# Designing a minibinder against a DUF4286 family protein

The target was a Bacteroidales protein of the DUF4286 family, and the sequence used may represent a single domain of it. Its binding site lay mainly across a set of strands and the adjoining loops.

Target sequence: MLAYNITFTMDYNVVNFWEQWIVQKFFPMMLETSLHSPKIFKVYTNATEQRIFTVQFLVESFSDYDSFQKDNEAAIIKQLAKTFGNDVVCFTSFIQEISLE

Starting minibinder, 82 residues: NDVVSNRMEVEVADDKVKVRLIQVDGDGKKVTADATATLDDDGNITYSASAEGTGVPESVVDKFKAMAIAIAEQKLQQVISQ

This is the structural model for those sequences.
Amino acid sequence: MLAYNITFTMDYNVVNFWEQWIVQKFFPMMLETSLHSPKIFKVYTNATEQRIFTVQFLVESFSDYDSFQKDNEAAIIKQLAKTFGNDVVCFTSFIQEISLE
Amino acid sequence: NDVVSNRMEVEVADDKVKVRLIQVDGDGKKVTADATATLDDDGNITYSASAEGTGVPESVVDKFKAMAIAIAEQKLQQVISQ
């Protein structure tokens, strides 16, 4: 299984606005791409007062990821920056599920 | 501005995980965050971290630092639970 992860970090007072943006703007925009089946994870930690969430999308192939990167990713990052400025920071990663014995 | 490069480096040992996050935008602005999560002899997880940036506010650097810590902790917990 291939996945595209976006980890978002923000102060506690941004969380409600971020949640609204995720549902109202981000998910509709992402569902226009080759990525699908989003899941939202809250990241629990004692090491920081920041609020951290990971959003994961399924990716069907490396080709679909390459097309997303080429055609969509820059616009999505720009909209995030336009919406939140420095209040939300994100880090993206592309991962593959592996099985260990 | 419009091109984002993200790199994560992970180093795993018996009782620690080191994570480095590197992000560079199209203007050459850069953030690097390093974090180590360590399992001590009492079974507690301790952390150390640093972060620096070029052309970015300290508030952004601090958020990357927090993210690196959280990732290192998550990965260490996965190692421990195996």

All the structures and binding effects described here were computed, and none was measured. Each variant was made from the best design so far, called the template, and compared with it.

At the outset, the binder's first two strands met the target strand bearing C90, F91 and T92. The binder's helix ran from the target loop containing N86 and D87, across V89, to the target loop spanning V43 to Q50.

## The helix and the target's loops

The first variant carried I69L, at a helix position where the binder's isoleucine rested against target A47. It was predicted to boost binding, and it became the template. Leucine only grazed A47 in this model, but binder E73 gained contact with target N46, including a hydrogen bond to its backbone. Moving the side chain's branch away from the backbone suits a helix, and may have let this stretch settle against the loop.

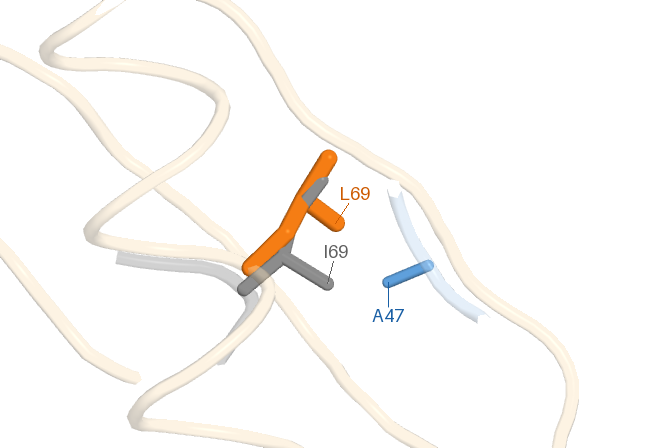
Binder I69L beside target A47, with the old side chain in gray, the new one in orange and target residues in blue. Only one of the repeated predictions is pictured each time, with dashes for its possible hydrogen bonds; the discussion ignores those that don't recur across predictions.

Next came V60A+Q74N, both in the helix. Binder V60 had touched target N86 and V89, while Q74 had no lasting partner on the target. Predicted binding was stronger, and both replacements entered the template. A60 kept only the N86 contact, and N74 formed a hydrogen bond to the backbone of target Y44. The shorter amide may have been better placed to reach that backbone, though neither replacement was tested alone.

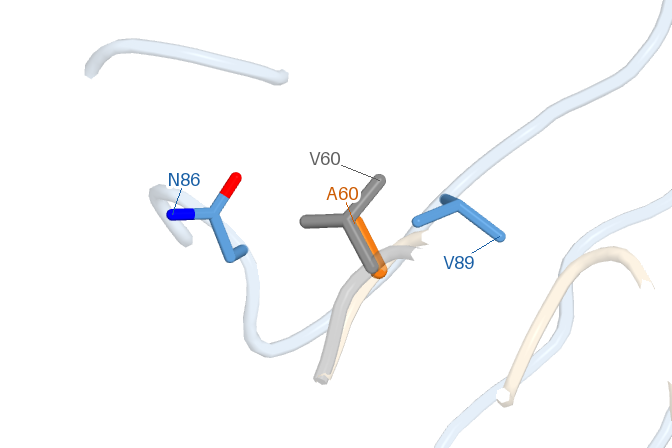
Binder V60A with target N86 and V89.

S59K replaced a helix serine that lightly brushed target N86. Predicted binding was essentially unchanged, so the template kept serine. The lysine reached target D87 and formed a salt bridge. An exposed ion pair often gains little over the same charges surrounded by water, which could explain why a new contact brought no benefit.

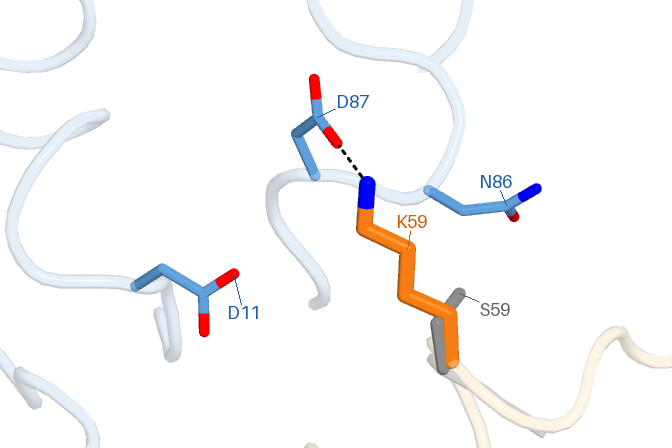
Binder S59K with target D11, N86 and D87.

## The strand contact and the helix face

N6T+A70H altered both sides of the interface. Binder N6, in the first strand, lay against target F91 and T92 and hydrogen-bonded to T92, including its backbone; A70, in the helix, sat against target T45. The variant was a far poorer predicted binder and was set aside. No reliable bound arrangement emerged. Threonine may have lacked the reach of asparagine, or histidine may have crowded the space beside T45.

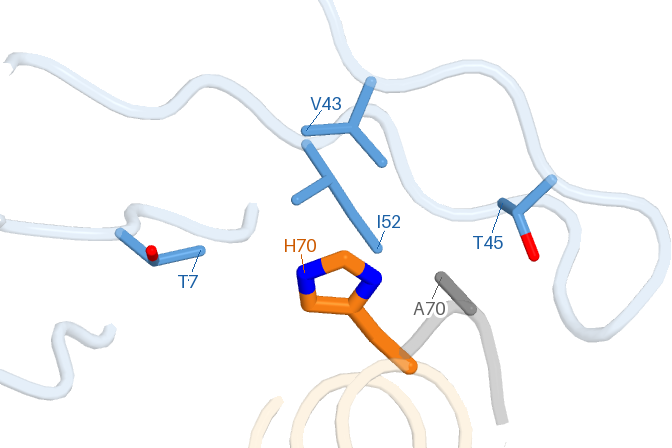
Binder A70H with target T7, V43, T45 and I52.

In I22V+P57E, the binder's strand residue I22 had only marginal contact with target F91, and its loop residue P57 leaned on target N86. Predicted binding stayed about level, and neither replacement was kept. Valine remained at the fringe of F91, and glutamate still met N86. The N86 contact apparently did not require a proline ring.

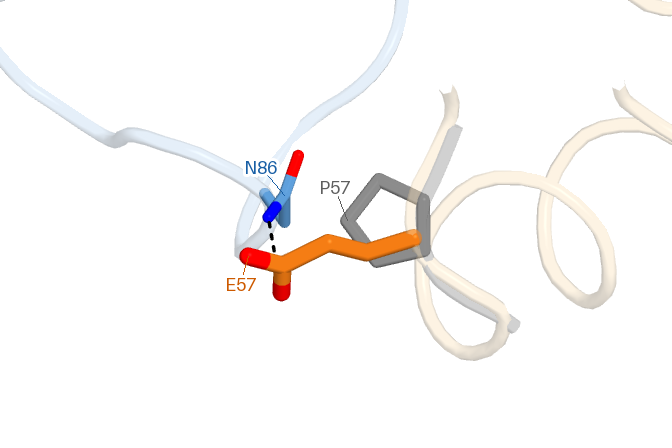
Binder P57E next to target N86.

N6D+F64D put aspartate in place of both the binder asparagine that bonded to target T92 and the helix phenylalanine that covered target V89. This pair was predicted to diminish binding sharply and was dropped. The binder could not be placed with confidence. Aspartate lacks asparagine's side-chain hydrogen-bond donor, and a charge is a poor substitute for an aromatic ring against valine, so either replacement could have been responsible.

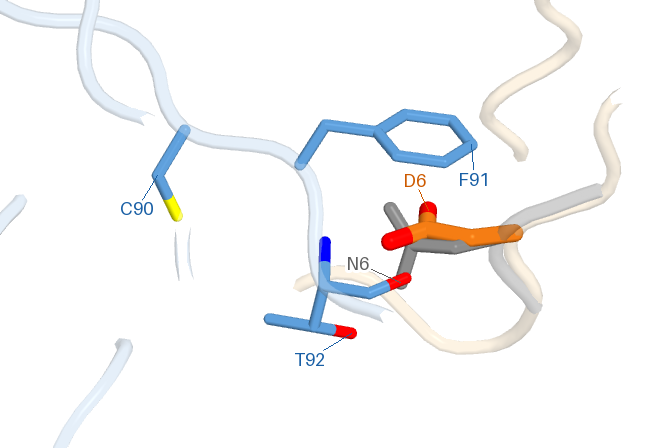
Binder N6D, overlaid on the template's pose, with target C90, F91 and T92.

F64N+E73T again replaced the ring over target V89, along with binder E73, which touched target T45 and N46 and hydrogen-bonded to T45 and the N46 backbone. Predicted binding was much weaker, and the template stood. The modelled complex was too uncertain to interpret. Asparagine would offer V89 little nonpolar surface, while threonine was probably too short to reproduce the glutamate's bonds.

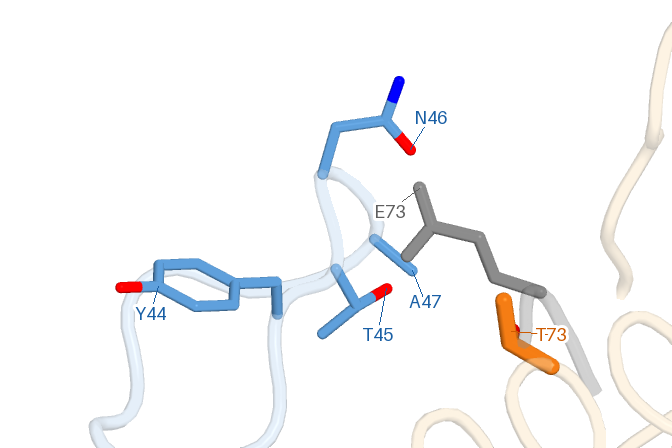
Binder E73T with target Y44, T45, N46 and A47.

A60G+E73K removed the binder's methyl group beside target N86 and reversed the charge of the residue bonded to target T45 and N46. The result was a much poorer predicted binder, which was discarded. Its position on the target was unresolved. Lysine's side chain cannot accept hydrogen bonds as glutamate's does, and glycine tends to loosen a helix; both could have contributed.

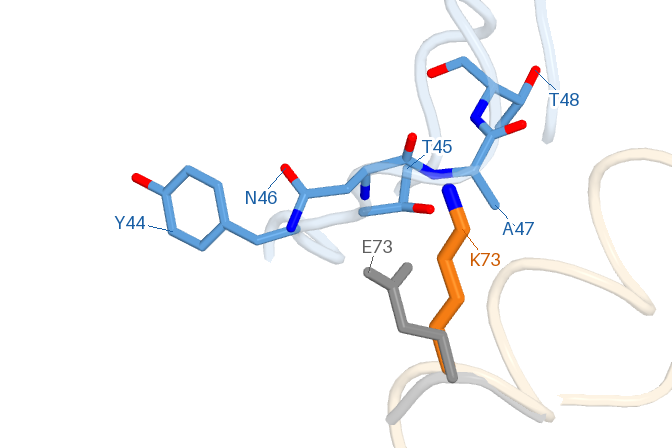
Binder E73K, overlaid on the template's pose, with target Y44 through T48.

## The binder's two ends

V3S+Q78A changed a loop residue near the binder's N terminus and a helix residue near its C terminus, neither in sustained contact with the target. The pair was predicted to boost binding and was carried forward into the template. S3 and A78 made no persistent contacts either, so the interface did not explain the gain. An indirect effect, such as alanine stabilizing the helix, was possible.

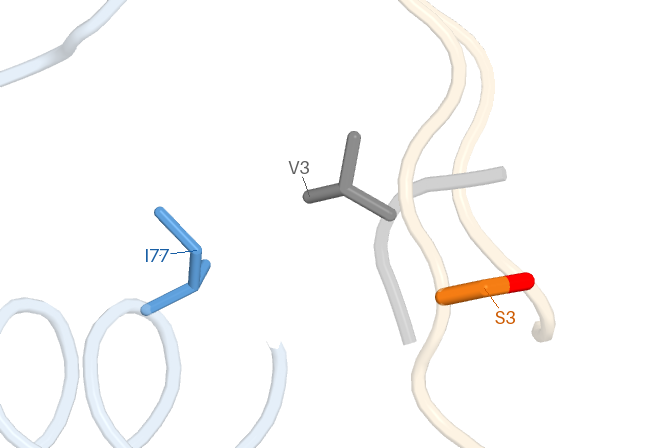
Binder V3S with target I77.

## The surface from the target's strands to its A47 loop

M67R+K75I involved two helix positions. Binder M67 nestled against target T7, C90 and F91, whereas K75 had no regular contact with the target. Predicted binding fell steeply, and the variant was not kept. No trustworthy complex was obtained. Arginine would bring a charge onto a largely nonpolar patch, a plausible cause, although a contribution from I75 could not be excluded.

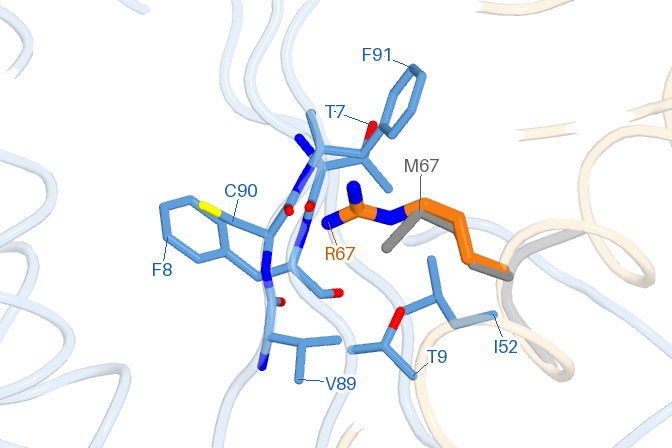
Binder M67R, overlaid on the template's pose, with target T7, F8, T9, I52, V89, C90 and F91.

M8H+A70V replaced the binder's strand methionine against target F91 and its helix alanine against target T45. This was a far poorer predicted binder, leaving the template unchanged. H8 still met F91, V70 reached target I52 as well as T45, and binder K63 gained a salt bridge to target D11. However, binder N74 lost its bond to the target Y44 backbone. Valine's bulk may have displaced the helix, or the more polar histidine may have suited F91 less well.

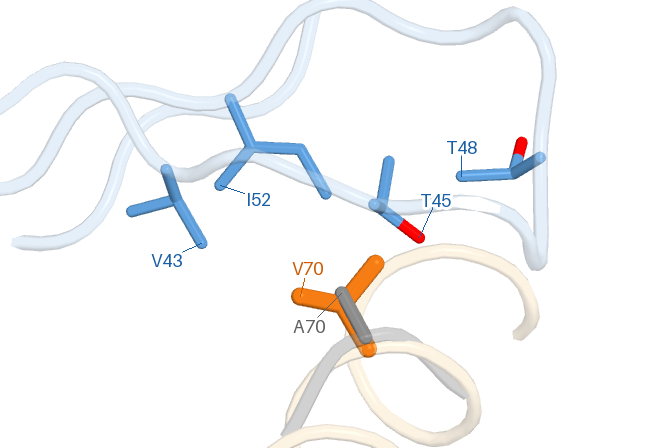
Binder A70V with target V43, T45, T48 and I52.

A66T+A70N enlarged two alanines of the binder's helix, the first lying against target T48 and Q50 and the second against T45. Predicted binding was far weaker, and neither replacement was adopted. T66 hydrogen-bonded to target Q50, while N70 bonded to the target Y44 backbone and touched I52. Meanwhile, binder Y47 lost contact with target A47, binder M67 lost target C90, and binder E73 lost its bond to target T45. The larger side chains seemed to make their new bonds at the expense of the surrounding fit.

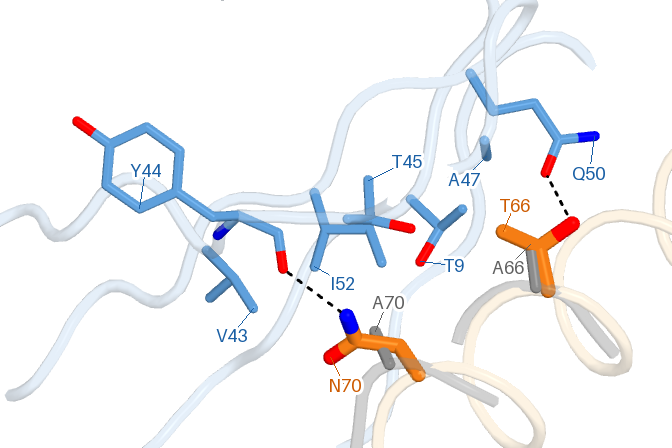
Binder A66T+A70N with target T9, V43, Y44, T45, A47, Q50 and I52.

L69G removed the binder's leucine side chain, which in the current template rested on target A47. It was predicted to diminish binding, so leucine stayed. Glycine scarcely reached A47, although binder Y47 gained contact with target N46 and binder E73 bonded to the target A47 backbone. Those additions presumably could not offset the lost nonpolar surface and a more flexible helix.

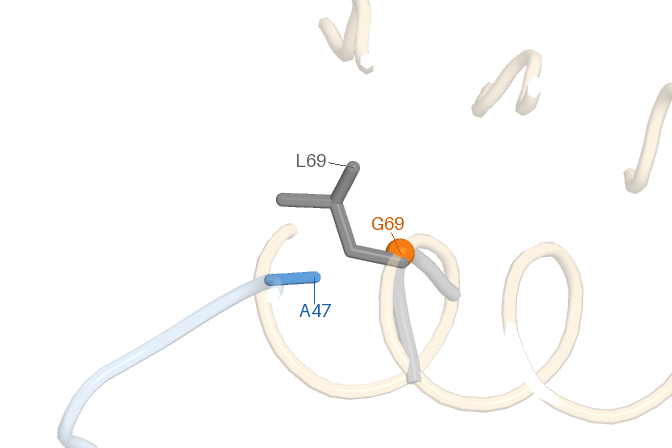
Binder L69G beside target A47.

R7Q+M67R combined a replacement at a binder strand position that just skimmed target F91 with another at the methionine against target T7, C90 and F91. Predicted binding was again much weaker, and the template was retained. The model gave no dependable placement. Arginine at 67 had now accompanied a large predicted loss alongside two different peripheral replacements, which made it the likely cause, though it was never tested alone.

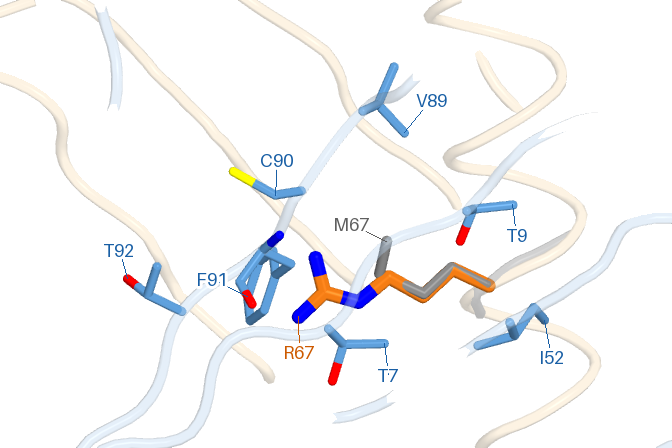
Binder M67R, overlaid on the template's pose, with target T7, T9, I52, V89, C90, F91 and T92.

F64M+L69F exchanged nonpolar side chains at the binder positions facing target V89 and A47, respectively. The pair was predicted to diminish binding greatly and was not carried forward. M64 lay against target F91 instead of V89, while F69 maintained contact with A47. Nonpolar character alone was apparently insufficient: the V89 contact may have needed the ring, or the space by A47 may have suited leucine better.

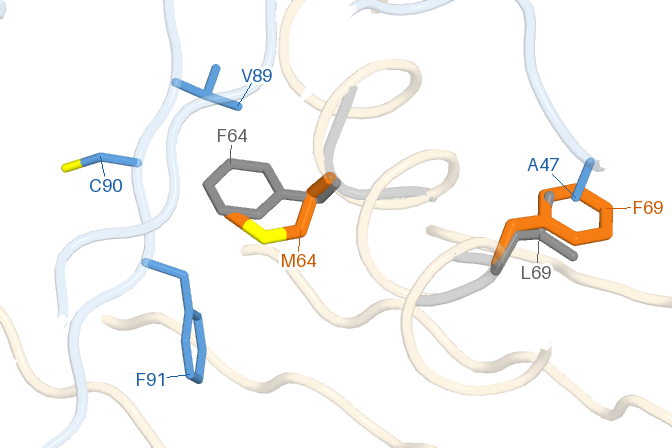
Binder F64M+L69F with target A47, V89, C90 and F91.

L21S replaced the leucine in the binder's second strand that pressed against target F91. By itself it produced a far poorer predicted binder, and leucine was retained. Serine hardly reached F91; binder N6 also lost its close fit against target T92, and binder M67 lost target C90. Binder Y47 gained contact with target N46. Leucine therefore appeared both to cover F91 and to support the neighboring contacts.

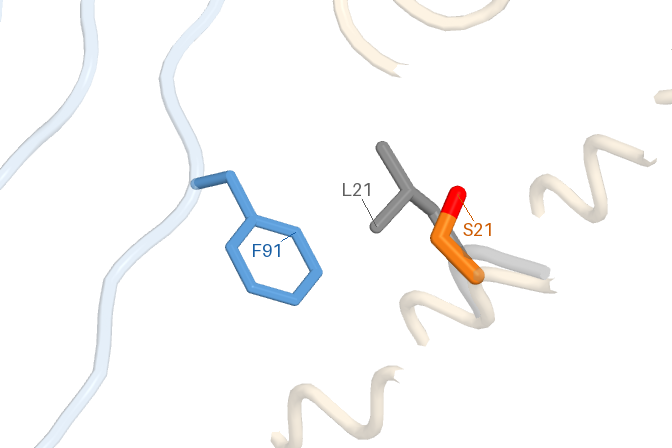
Binder L21S beside target F91.

N6W+K63L replaced the binder asparagine at target F91 and T92, together with a helix lysine that touched target T9, M10, D87 and V89 and hydrogen-bonded to the N86 backbone. Predicted binding dropped heavily, and the variant was set aside. No convincing bound structure was found. Tryptophan may have been too large for the strand contact, while leucine would lack lysine's reach and its hydrogen-bonding tip.

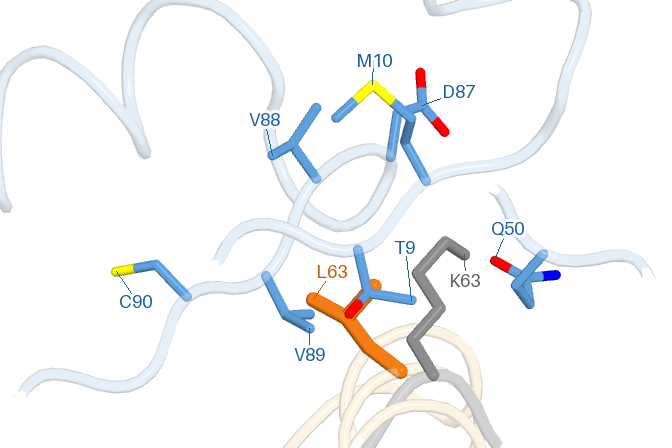
Binder K63L, overlaid on the template's pose, with target T9, M10, Q50, D87, V88, V89 and C90.

## The whole interface

The best design carried V3S+V60A+I69L+Q74N+Q78A. It was a far better predicted binder than the starting design, and its interface was modelled with confidence.

Final sequence: NDSVSNRMEVEVADDKVKVRLIQVDGDGKKVTADATATLDDDGNITYSASAEGTGVPESAVDKFKAMALAIAENKLQAVISQ

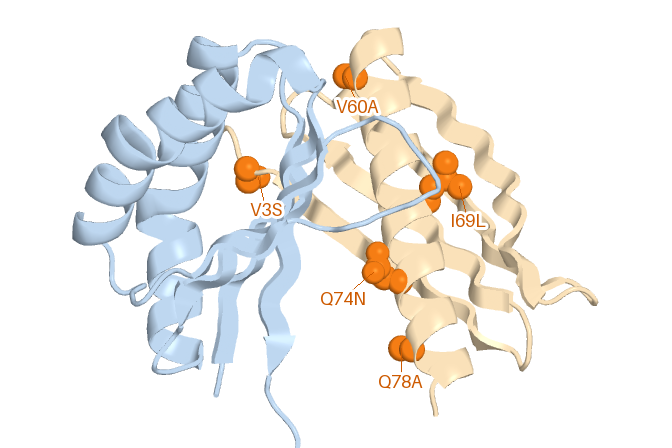
The final complex, with the target in pale blue, the binder in pale orange and side chains that differ from the start as orange spheres.

The predictions favored nonpolar cover for target V89, C90 and F91, supplied by binder M8, L21, F64 and M67. The evidence was most direct for L21, since the others were replaced only in pairs. Beside target A47, leucine at binder position 69 was preferred to isoleucine or glycine. Small alanines appeared to suit binder positions 66 and 70, where the helix approached target T45, T48 and Q50.

Around this center, the favored design placed polar side chains within hydrogen-bonding reach: binder N6 to target T92, K63 to the target N86 backbone, E73 to target T45 and the N46 backbone, and N74 to the target Y44 backbone. Binder Q23, which was never varied, bonded to the target C90 backbone.

The predictions argued against charged or small polar residues over the nonpolar patch, extra bulk at binder position 70, and glycine in the contacting helix. Binder positions 22, 57 and 59 tolerated the replacements tried. Added salt bridges or hydrogen bonds did not reliably improve predicted binding, so the favored approach was to preserve the close fit at V89 to F91 and refine the contacts around it.